Minibinder variants against a DUF488 family protein

This site on a DUF488 family protein from Gammaproteobacteria posed a problem of mixed chemistry. Aliphatic and aromatic side chains lay among lysines, glutamates and glutamines, so a binder had to cover nonpolar surface while leaving polar groups access to water or a partner.

Target sequence: MSINKVTLQRVYDVEPPYQANTFLVDRLWPRGISKARLEGVVWLKEVAPDNALRQWFHQHLDWPEFVIRYRAQLNNSTAWEPLLAVLKQQPITLLYGSRDEQNNQAVVLRDFLLSKL

Starting binder, 91 residues: SSEEDLFYDAETEEVKSPEARERLERDSRDQMIALLGILARILVANPAPEALEPLREALRKVRRYLADDDSEPVRRIIRALEAEIRRREGQ

Computed backbone of the complex, before any changes:
């Protein structure tokens, strides 16, 4: 029933307790969020956009191209494979820091993981 | 505007020093161990016969991602996966 479900939550809009299999997918730790507030959340910075891509996006603000480049980063990496393996067994939740709830890396990662099922 | 800034609203010190980079790399390894530990626990608890190949795949992942890590948490994950695989193969 809940197999293959990916929930996205903005880290600033949620508080503990968290569902099982909740992961923070920001490259940098979210500003103003204590470690205690995210107790039980696993920080997966290796699946997040790398620093070069983050800096590139900051300078260009081109969302469609960001999606292309981030998917390319994921395709050239295997860091997401254990996360997909968990998703095949149980639902997961991805936390992100961005105020843009529609255009953020967690949306891209969710769609990428779902495409691998 | 500010939404793009908040996409990168995380504030940690930029990884400029060798010491800061080393901490981040250790933290990343610990997080991979935690993720693979979650996967192992889920699969060991799954009684379905179809979980045998996922168990084998998980063991291969642990050995690939953590090949040079011989810490006790990693050994525990490997032993749990190996024991459950052997148990199911003997059925």
């Amino acid at each position: 029933m809940s197999i293959n479900k990916v929930t996205l939550q903005r880290v600033y809009d949620v508080e503990p307790p968290y569902q099982a299999n909740t992961f923070l997918v920001d490259r940098l730790w979210p500003r103003g969020i204590s470690k205690a507030r995210l107790e039980g959340v696993v920080w997966l910075k290796e699946v997040a956009p790398d620093n070069a891509l983050r800096q590139w996006f900051h300078q260009h603000l081109d969302w469609p191209e960001f999606v292309i480049r981030y998917r390319a980063q994921l395709n050239n990496s295997t860091a997401w494979e254990p996360l997909l393996a968990v998703l095949k067994q149980q639902p997961i939740t991805l936390l992100y820091g961005s105020r843009d709830e529609q255009n953020n890396q967690a949306v891209v990662l969710r769609d990428f993981l779902l495409s691998k099922l | 505007s500010s939404e793009e800034d908040l996409f990168y609203d995380a504030e940690t010190e930029e990884v400029k020093s060798p010491e800061a980079r080393e901490r981040l790399e250790r933290d990343s390894r610990d997080q991979m161990i935690a993720l693979l530990g979650i996967l192992a626990r889920i699969l060991v608890a799954n009684p379905a016969p179809e979980a045998l190949e996922p168990l084998r795949e998980a063991l291969r992942k642990v050995r690939r991602y953590l090949a040079d890590d011989d810490s006790e948490p990693v050994r525990r994950i490997i032993r749990a996966l190996e024991a459950e695989i052997r148990r199911r193969e003997g059925q």

All structures and outcomes here were computed, and none was measured. Each step was made from and compared with the parent sequence, the best design up to that point. Changes always refer to binder residues.

Step 1 combined E11→G, L39→K and N46→F. On helix 2, L39 had rested against target A85 and V86; in the loops, N46 had grazed target Q89 and E11 had no stable partner. The predicted effect was strongly negative, and the binder could not be placed reliably. A charge on a nonpolar patch was a plausible cause, though the lysine was not tested alone.

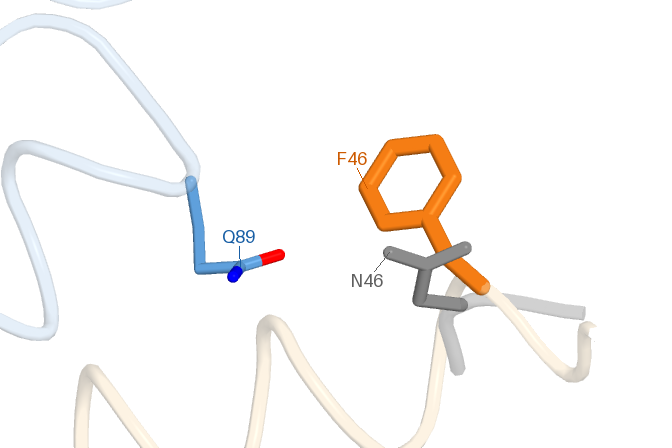
N46→F beside target Q89, with the variant laid onto the earlier pose (old side chain gray, new orange, target residues blue). These views use one predicted model apiece and draw its polar contacts as dashes; some don't hold up in repeat predictions, and the text doesn't count them.

Step 2 made the single change L39→F, at the leucine lying against target A85 and V86. The modelled interface deteriorated sharply. Phenylalanine kept target A85 but lost V86, and the binder moved. Hydrophobicity alone was apparently insufficient here, and leucine's branched shape probably fitted better than a flat ring.

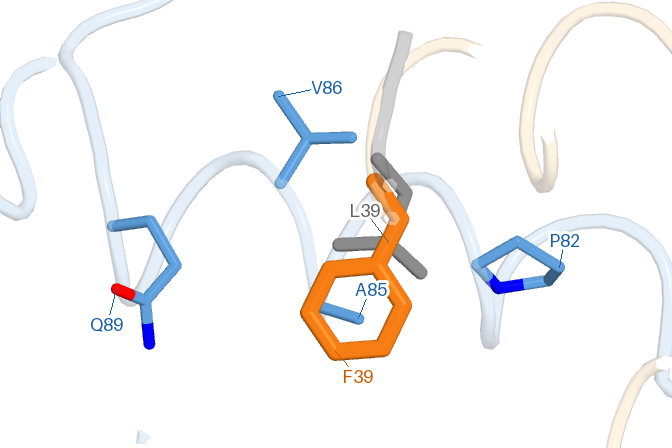
L39→F with target P82, A85, V86 and Q89.

In step 3, I42→N replaced a helix 2 isoleucine that packed against target Q89 and Q90. The variant was far inferior by the score and had no dependable pose. Glutamines offer methylene groups as well as amides, and isoleucine may have covered these as a polar asparagine could not.

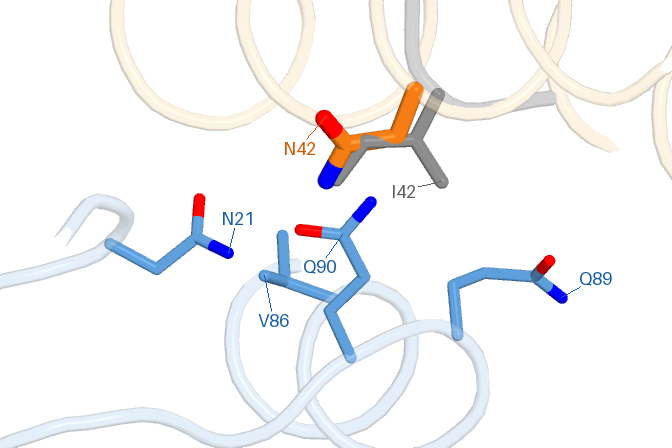
I42→N with target N21, V86, Q89 and Q90.

Step 4 introduced F7→L in helix 1, where the ring had leaned on target S98. The modelled interface improved greatly, and the variant became the parent sequence. Leucine had no persistent target contact, but the binder repositioned and its S28 gained a hydrogen bond to target E46. The larger ring may have held the binder in a less favorable orientation.

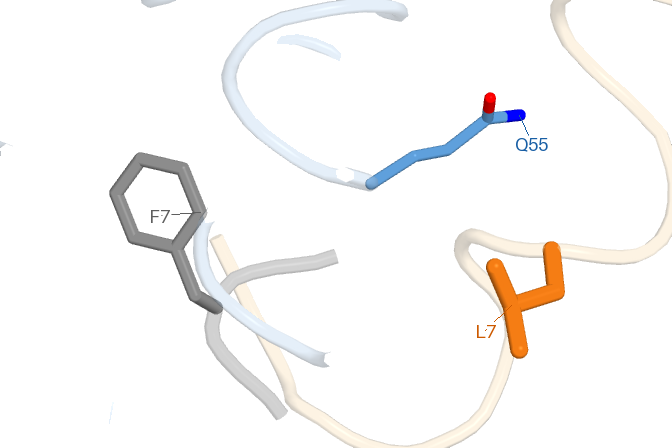
F7→L near target Q55, with the old binder laid onto the new pose.

Step 5 brought together S1→R, S2→H and N46→Q. Neither serine had engaged the target steadily, while N46 hydrogen-bonded to target Q89. By the score, the result was far inferior. Glutamine preserved that bond and the new terminal residues stayed free, but the pose changed and binder Y65 lost its hydrogen bond to the target T78 backbone. Contacts at the changed positions did not explain the decline.

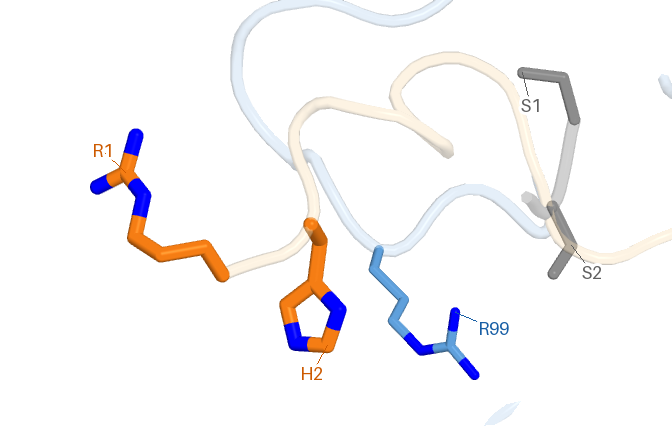
S1→R and S2→H near target R99, with the old binder laid onto the new pose.

Step 6 tested L6→E at a helix 1 position with no regular target partner. The predicted effect was negative. Glutamate found no partner either, yet the binder shifted. Its Q31 gained a hydrogen bond to the target E46 backbone but left target W43, its A34 left target V42, and its N46 lost the bond to target Q89. The influence was presumably indirect.

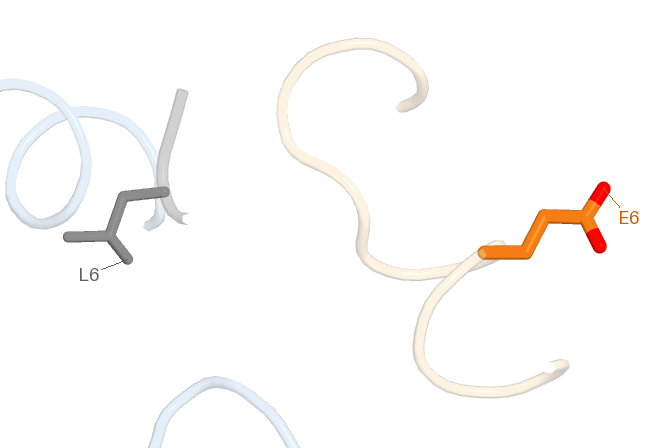
L6→E, with the old binder laid onto the new pose and no target residue near enough to draw.

Step 7 combined L6→F, M32→A and L35→V. L6 had been unengaged; on helix 2, M32 had touched target P82, and L35 had sat among target F23, L44, P82 and L83. The modelled interface deteriorated severely. Phenylalanine only brushed target R54, alanine made no lasting contact, and valine retained just target L44 and P82. The binder moved, losing hydrogen bonds from its S28, N46 and Y65. Thinner packing may have contributed, but no single change could be blamed.

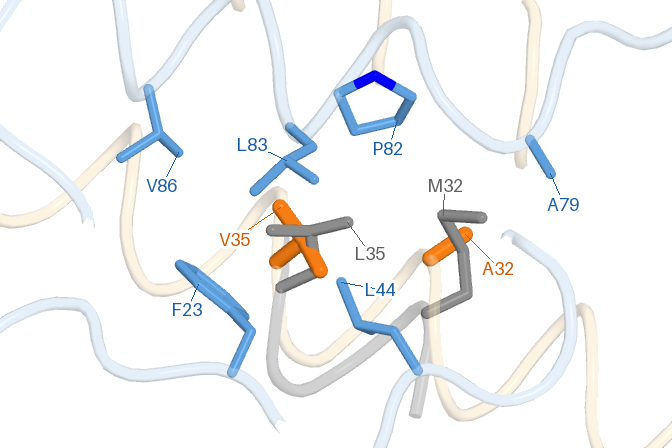
L35→V and M32→A with target F23, L44, A79, P82, L83 and V86.

Step 8 isolated L6→F, at the leucine that stood clear of the target. This variant was inferior by the score, and the ring likewise made no steady contact. Since both a charged and an aromatic replacement fared worse, leucine may have served the binder's own packing.

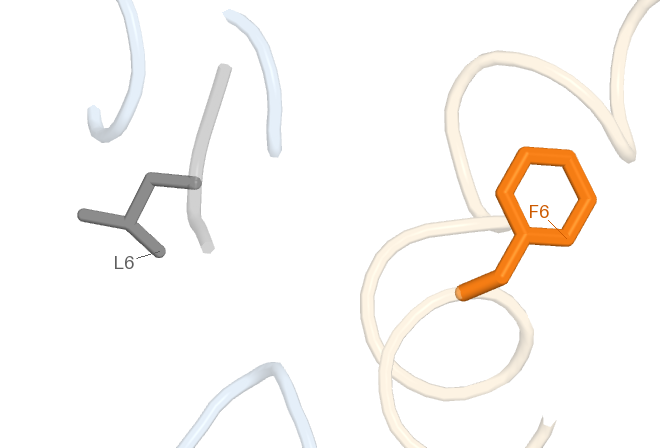
L6→F, with the old binder laid onto the new pose and no target residue within drawing range.

Step 9 joined L6→F to A10→F and L35→Y. L6 had no target partner, loop residue A10 had skimmed target L28, N51 and R54, and L35 had occupied the patch of target F23, L44, P82 and L83. The predicted effect was strongly negative, with no reliable placement of the binder. The added rings may have crowded the interface, compounding the cost of L6→F.

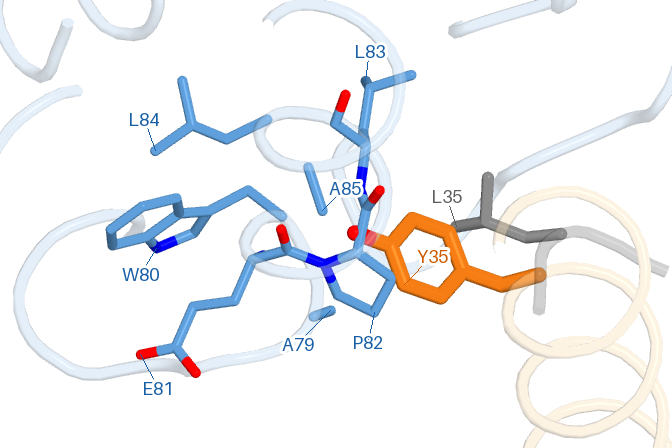
L35→Y with target residues A79 through A85, the variant laid onto the earlier pose.

Step 10 made D5→E, Q31→G and Y65→N. D5 had lain against target R31. Q31, on helix 2, had contacted target W43 and L44 and bonded to the target K45 backbone. Y65, on helix 3, had covered target T78 and P82, with hydrogen bonds to target E81 and the T78 backbone. The predicted effect was about neutral, and the parent sequence stayed. The replacements touched the target only lightly, while binder D27 reached target W43 and binder M32 reached target A79, perhaps in compensation.

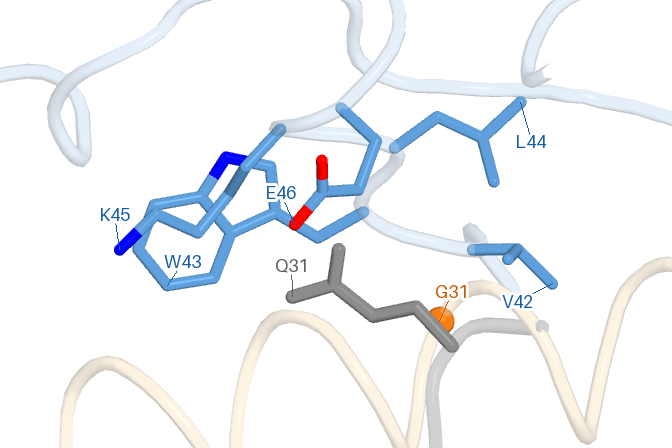
Q31→G with target V42, W43, L44, K45 and E46.

In step 11, E13→G and K61→L accompanied Q31→G. Loop residue E13 had been free of the target, K61 on helix 3 had met target E81 and P82, and Q31 had lain along target W43, L44 and K45. The modelled interface improved, and all three changes were carried forward. G13 grazed target N51 and Q55, G31 skimmed target V42 through L44, and L61 kept lysine's partners. In a shifted pose, binder E4 engaged target L28, R54 and Q55, while binder Y65 lost its bond to target E81. Leucine may have suited the nonpolar proline ring, and glycine may have allowed a closer approach, but their shares were unresolved.

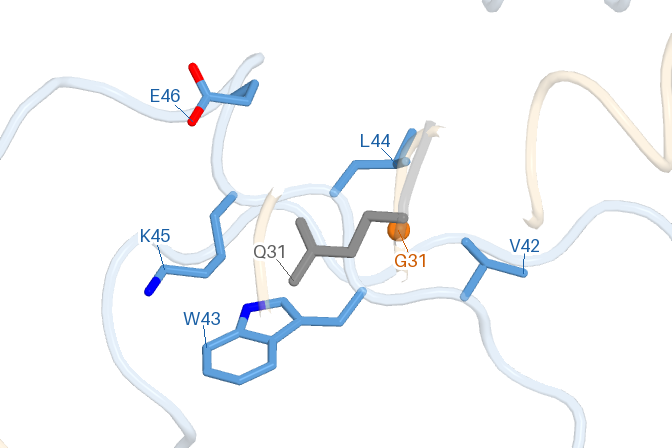
Q31→G beside the target stretch from V42 to E46.

Step 12 tried Y8→D, L35→A and Y65→K. Loop residue Y8 had touched target N51, L35 had filled the patch around target F23 and L44, and Y65 had packed against target T78, A79 and P82, hydrogen-bonding to T78 and A79. The score was essentially unchanged, and the changes were not kept. Aspartate had no partner, alanine barely reached the patch, and binder E4 lost its contacts as the pose moved. Lysine retained target T78 and P82 and formed a salt bridge with target E81, which possibly offset those losses.

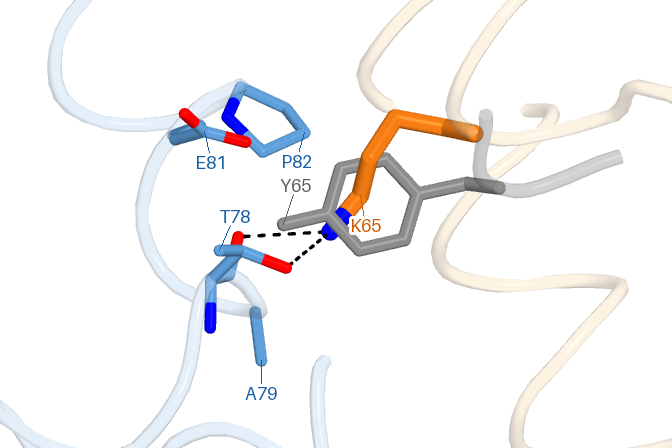
Y65→K with target T78, A79, E81 and P82.

Step 13 placed P54→Q in helix 3, where proline had just reached target Q89. The modelled interface neither improved nor deteriorated appreciably, so proline stayed. Glutamine hydrogen-bonded to target Q89, but this probably did little more than replace bonds to water.

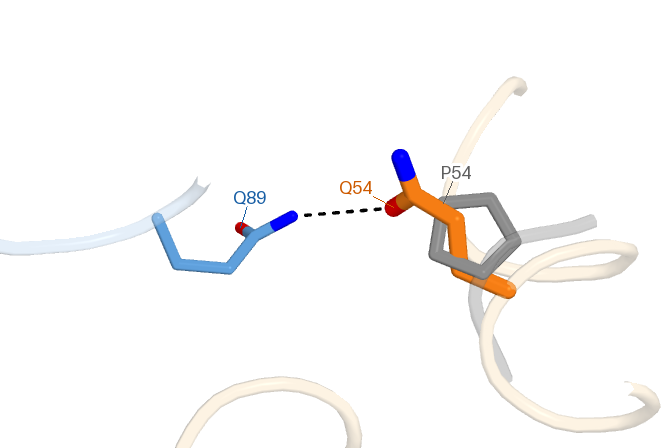
P54→Q beside target Q89.

Step 14 made G31→N, at the glycine lying lightly over target V42, W43 and L44. The predicted effect was negative. Asparagine packed against target W43 and hydrogen-bonded to its backbone and to target E46, while binder D27 lost contact with that tryptophan. The new bonds seemingly did not repay the cost of accommodating and desolvating an amide.

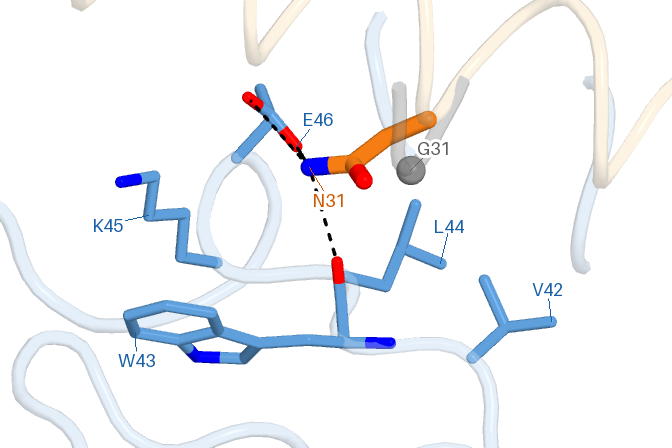
G31→N with target V42, W43, L44, K45 and E46.

Step 15 combined E4→S, D27→H and Y65→H. E4 had touched target L28, with a salt bridge to target R54 and a hydrogen bond to target Q55. D27 had met target W43 and K45, and Y65 had engaged target T78, A79 and P82. The variant was superior by the score and became the parent sequence. S4 lay against target W29, H27 against target W43, and H65 against target T78 and P82. Binder S2 gained a hydrogen bond to the target G32 backbone, and binder E3 paired backbone to backbone with target I33, although binder Y8 left target N51 and binder N46 lost its bond to target Q89. Docking of the N-terminus along this target loop may have outweighed the losses, but no change was isolated.

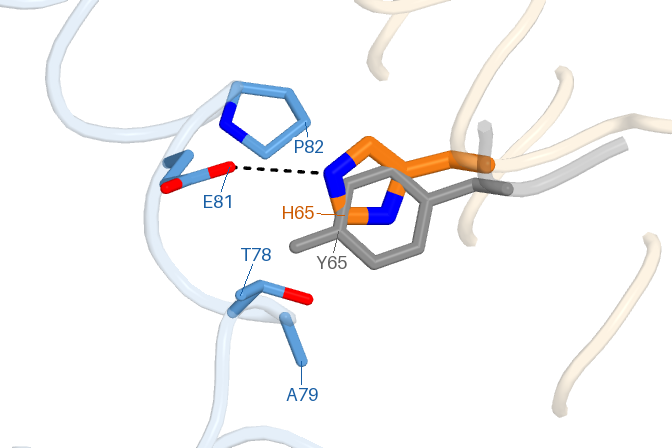
Y65→H with target T78, A79, E81 and P82.

Step 16 introduced Y8→D, R23→E and P47→R. Y8 now covered target L28 and W29 and bonded to the latter's backbone, R23 on helix 2 sat near the similarly charged target K35, and loop residue P47 was unengaged. The modelled interface deteriorated. E23 formed a salt bridge with target K35, but D8 and R47 had no stable partners. The pose shifted, separating binder S2 from target G32 and binder E3 from target W29. Y8→D had also appeared in a neutral combination, so the tyrosine may have mattered more once it lay on this loop.

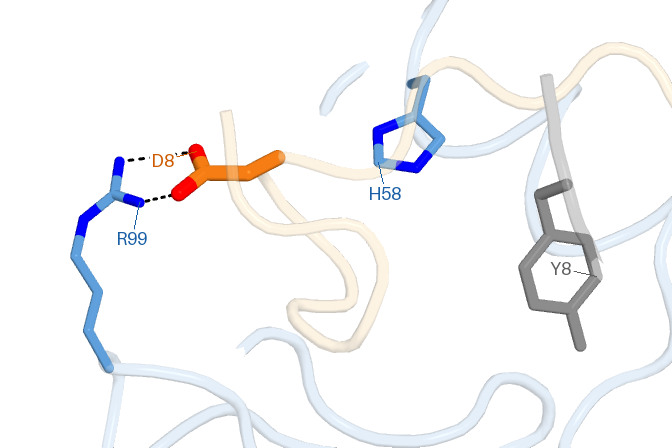
Y8→D near target H58 and R99, with the old binder laid onto the new pose.

Step 17 made S2→A, E3→R and L43→F. S2 had bonded to target G32, E3 had contacted target W29 and K35 and paired with the target I33 backbone, and L43 on helix 2 had rested on target Q89. By the score, the variant was far inferior. Phenylalanine kept leucine's partner, but alanine disengaged and arginine only grazed target K35. Binder L7 also lost a contact with target W43, and binder Y8 its bond to target W29. Losing the serine hydroxyl and placing a positive charge near the target lysine may together have loosened the N-terminus.

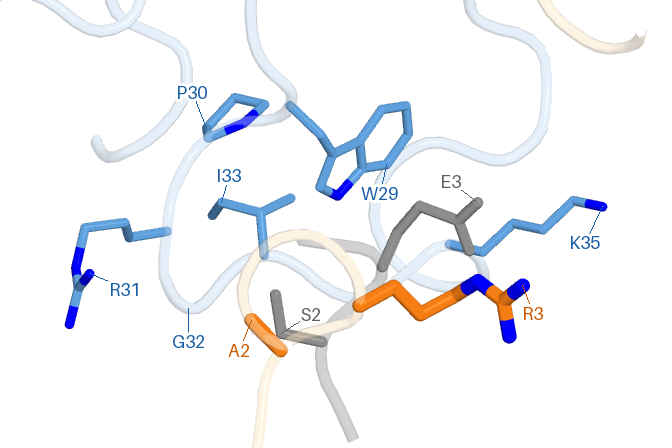
S2→A and E3→R with target W29, P30, R31, G32, I33 and K35.

The best design overall came from step 15 and carried E4→S, F7→L, E13→G, D27→H, Q31→G, K61→L and Y65→H. It was far superior to the start by the score, and its interface was predicted with confidence.

Final binder: SSESDLLYDAETGEVKSPEARERLERHSRDGMIALLGILARILVANPAPEALEPLREALRLVRRHLADDDSEPVRRIIRALEAEIRRREGQ

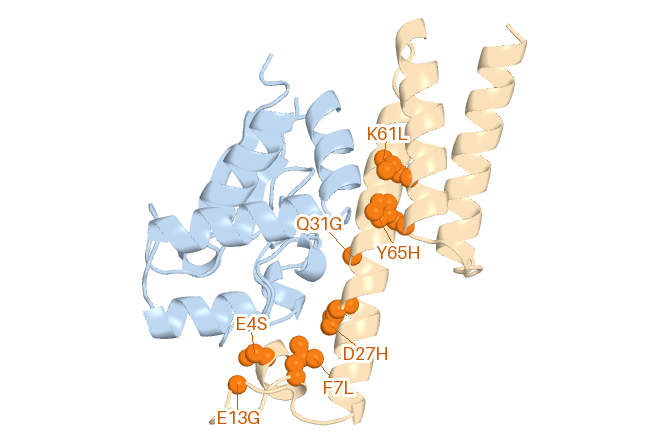
The whole final complex, with the target pale blue, the binder pale orange and side chains that differ from the start as orange spheres.

The predictions favored a nonpolar face on binder helix 2, with M32, L35, L36, I38 and L39 covering target F23, L44, P82, L83, A85 and V86, and binder I42 and L43 extending to target Q89. The clearest evidence supported branched aliphatic side chains at binder positions 39 and 42. Position 35 was less settled, since alanine was tolerated in one combination. Glycine was preferred to asparagine at binder position 31, beside the contact between binder H27 and target W43. On helix 3, binder R64 paired with target E81, and position 65 accepted several polar side chains in combinations.

Near the binder's N-terminus, the predictions favored leucine at positions 6 and 7, with small polar S2 and S4, acidic E3 and aromatic Y8 along target residues L28 through K35. They argued against phenylalanine at binder positions 6, 7 and 39, glutamate at 6 and asparagine at 42, and, less certainly, against positive charge at 3 or 39. An added hydrogen bond or salt bridge did not by itself make a design better, especially when existing packing was lost along the way.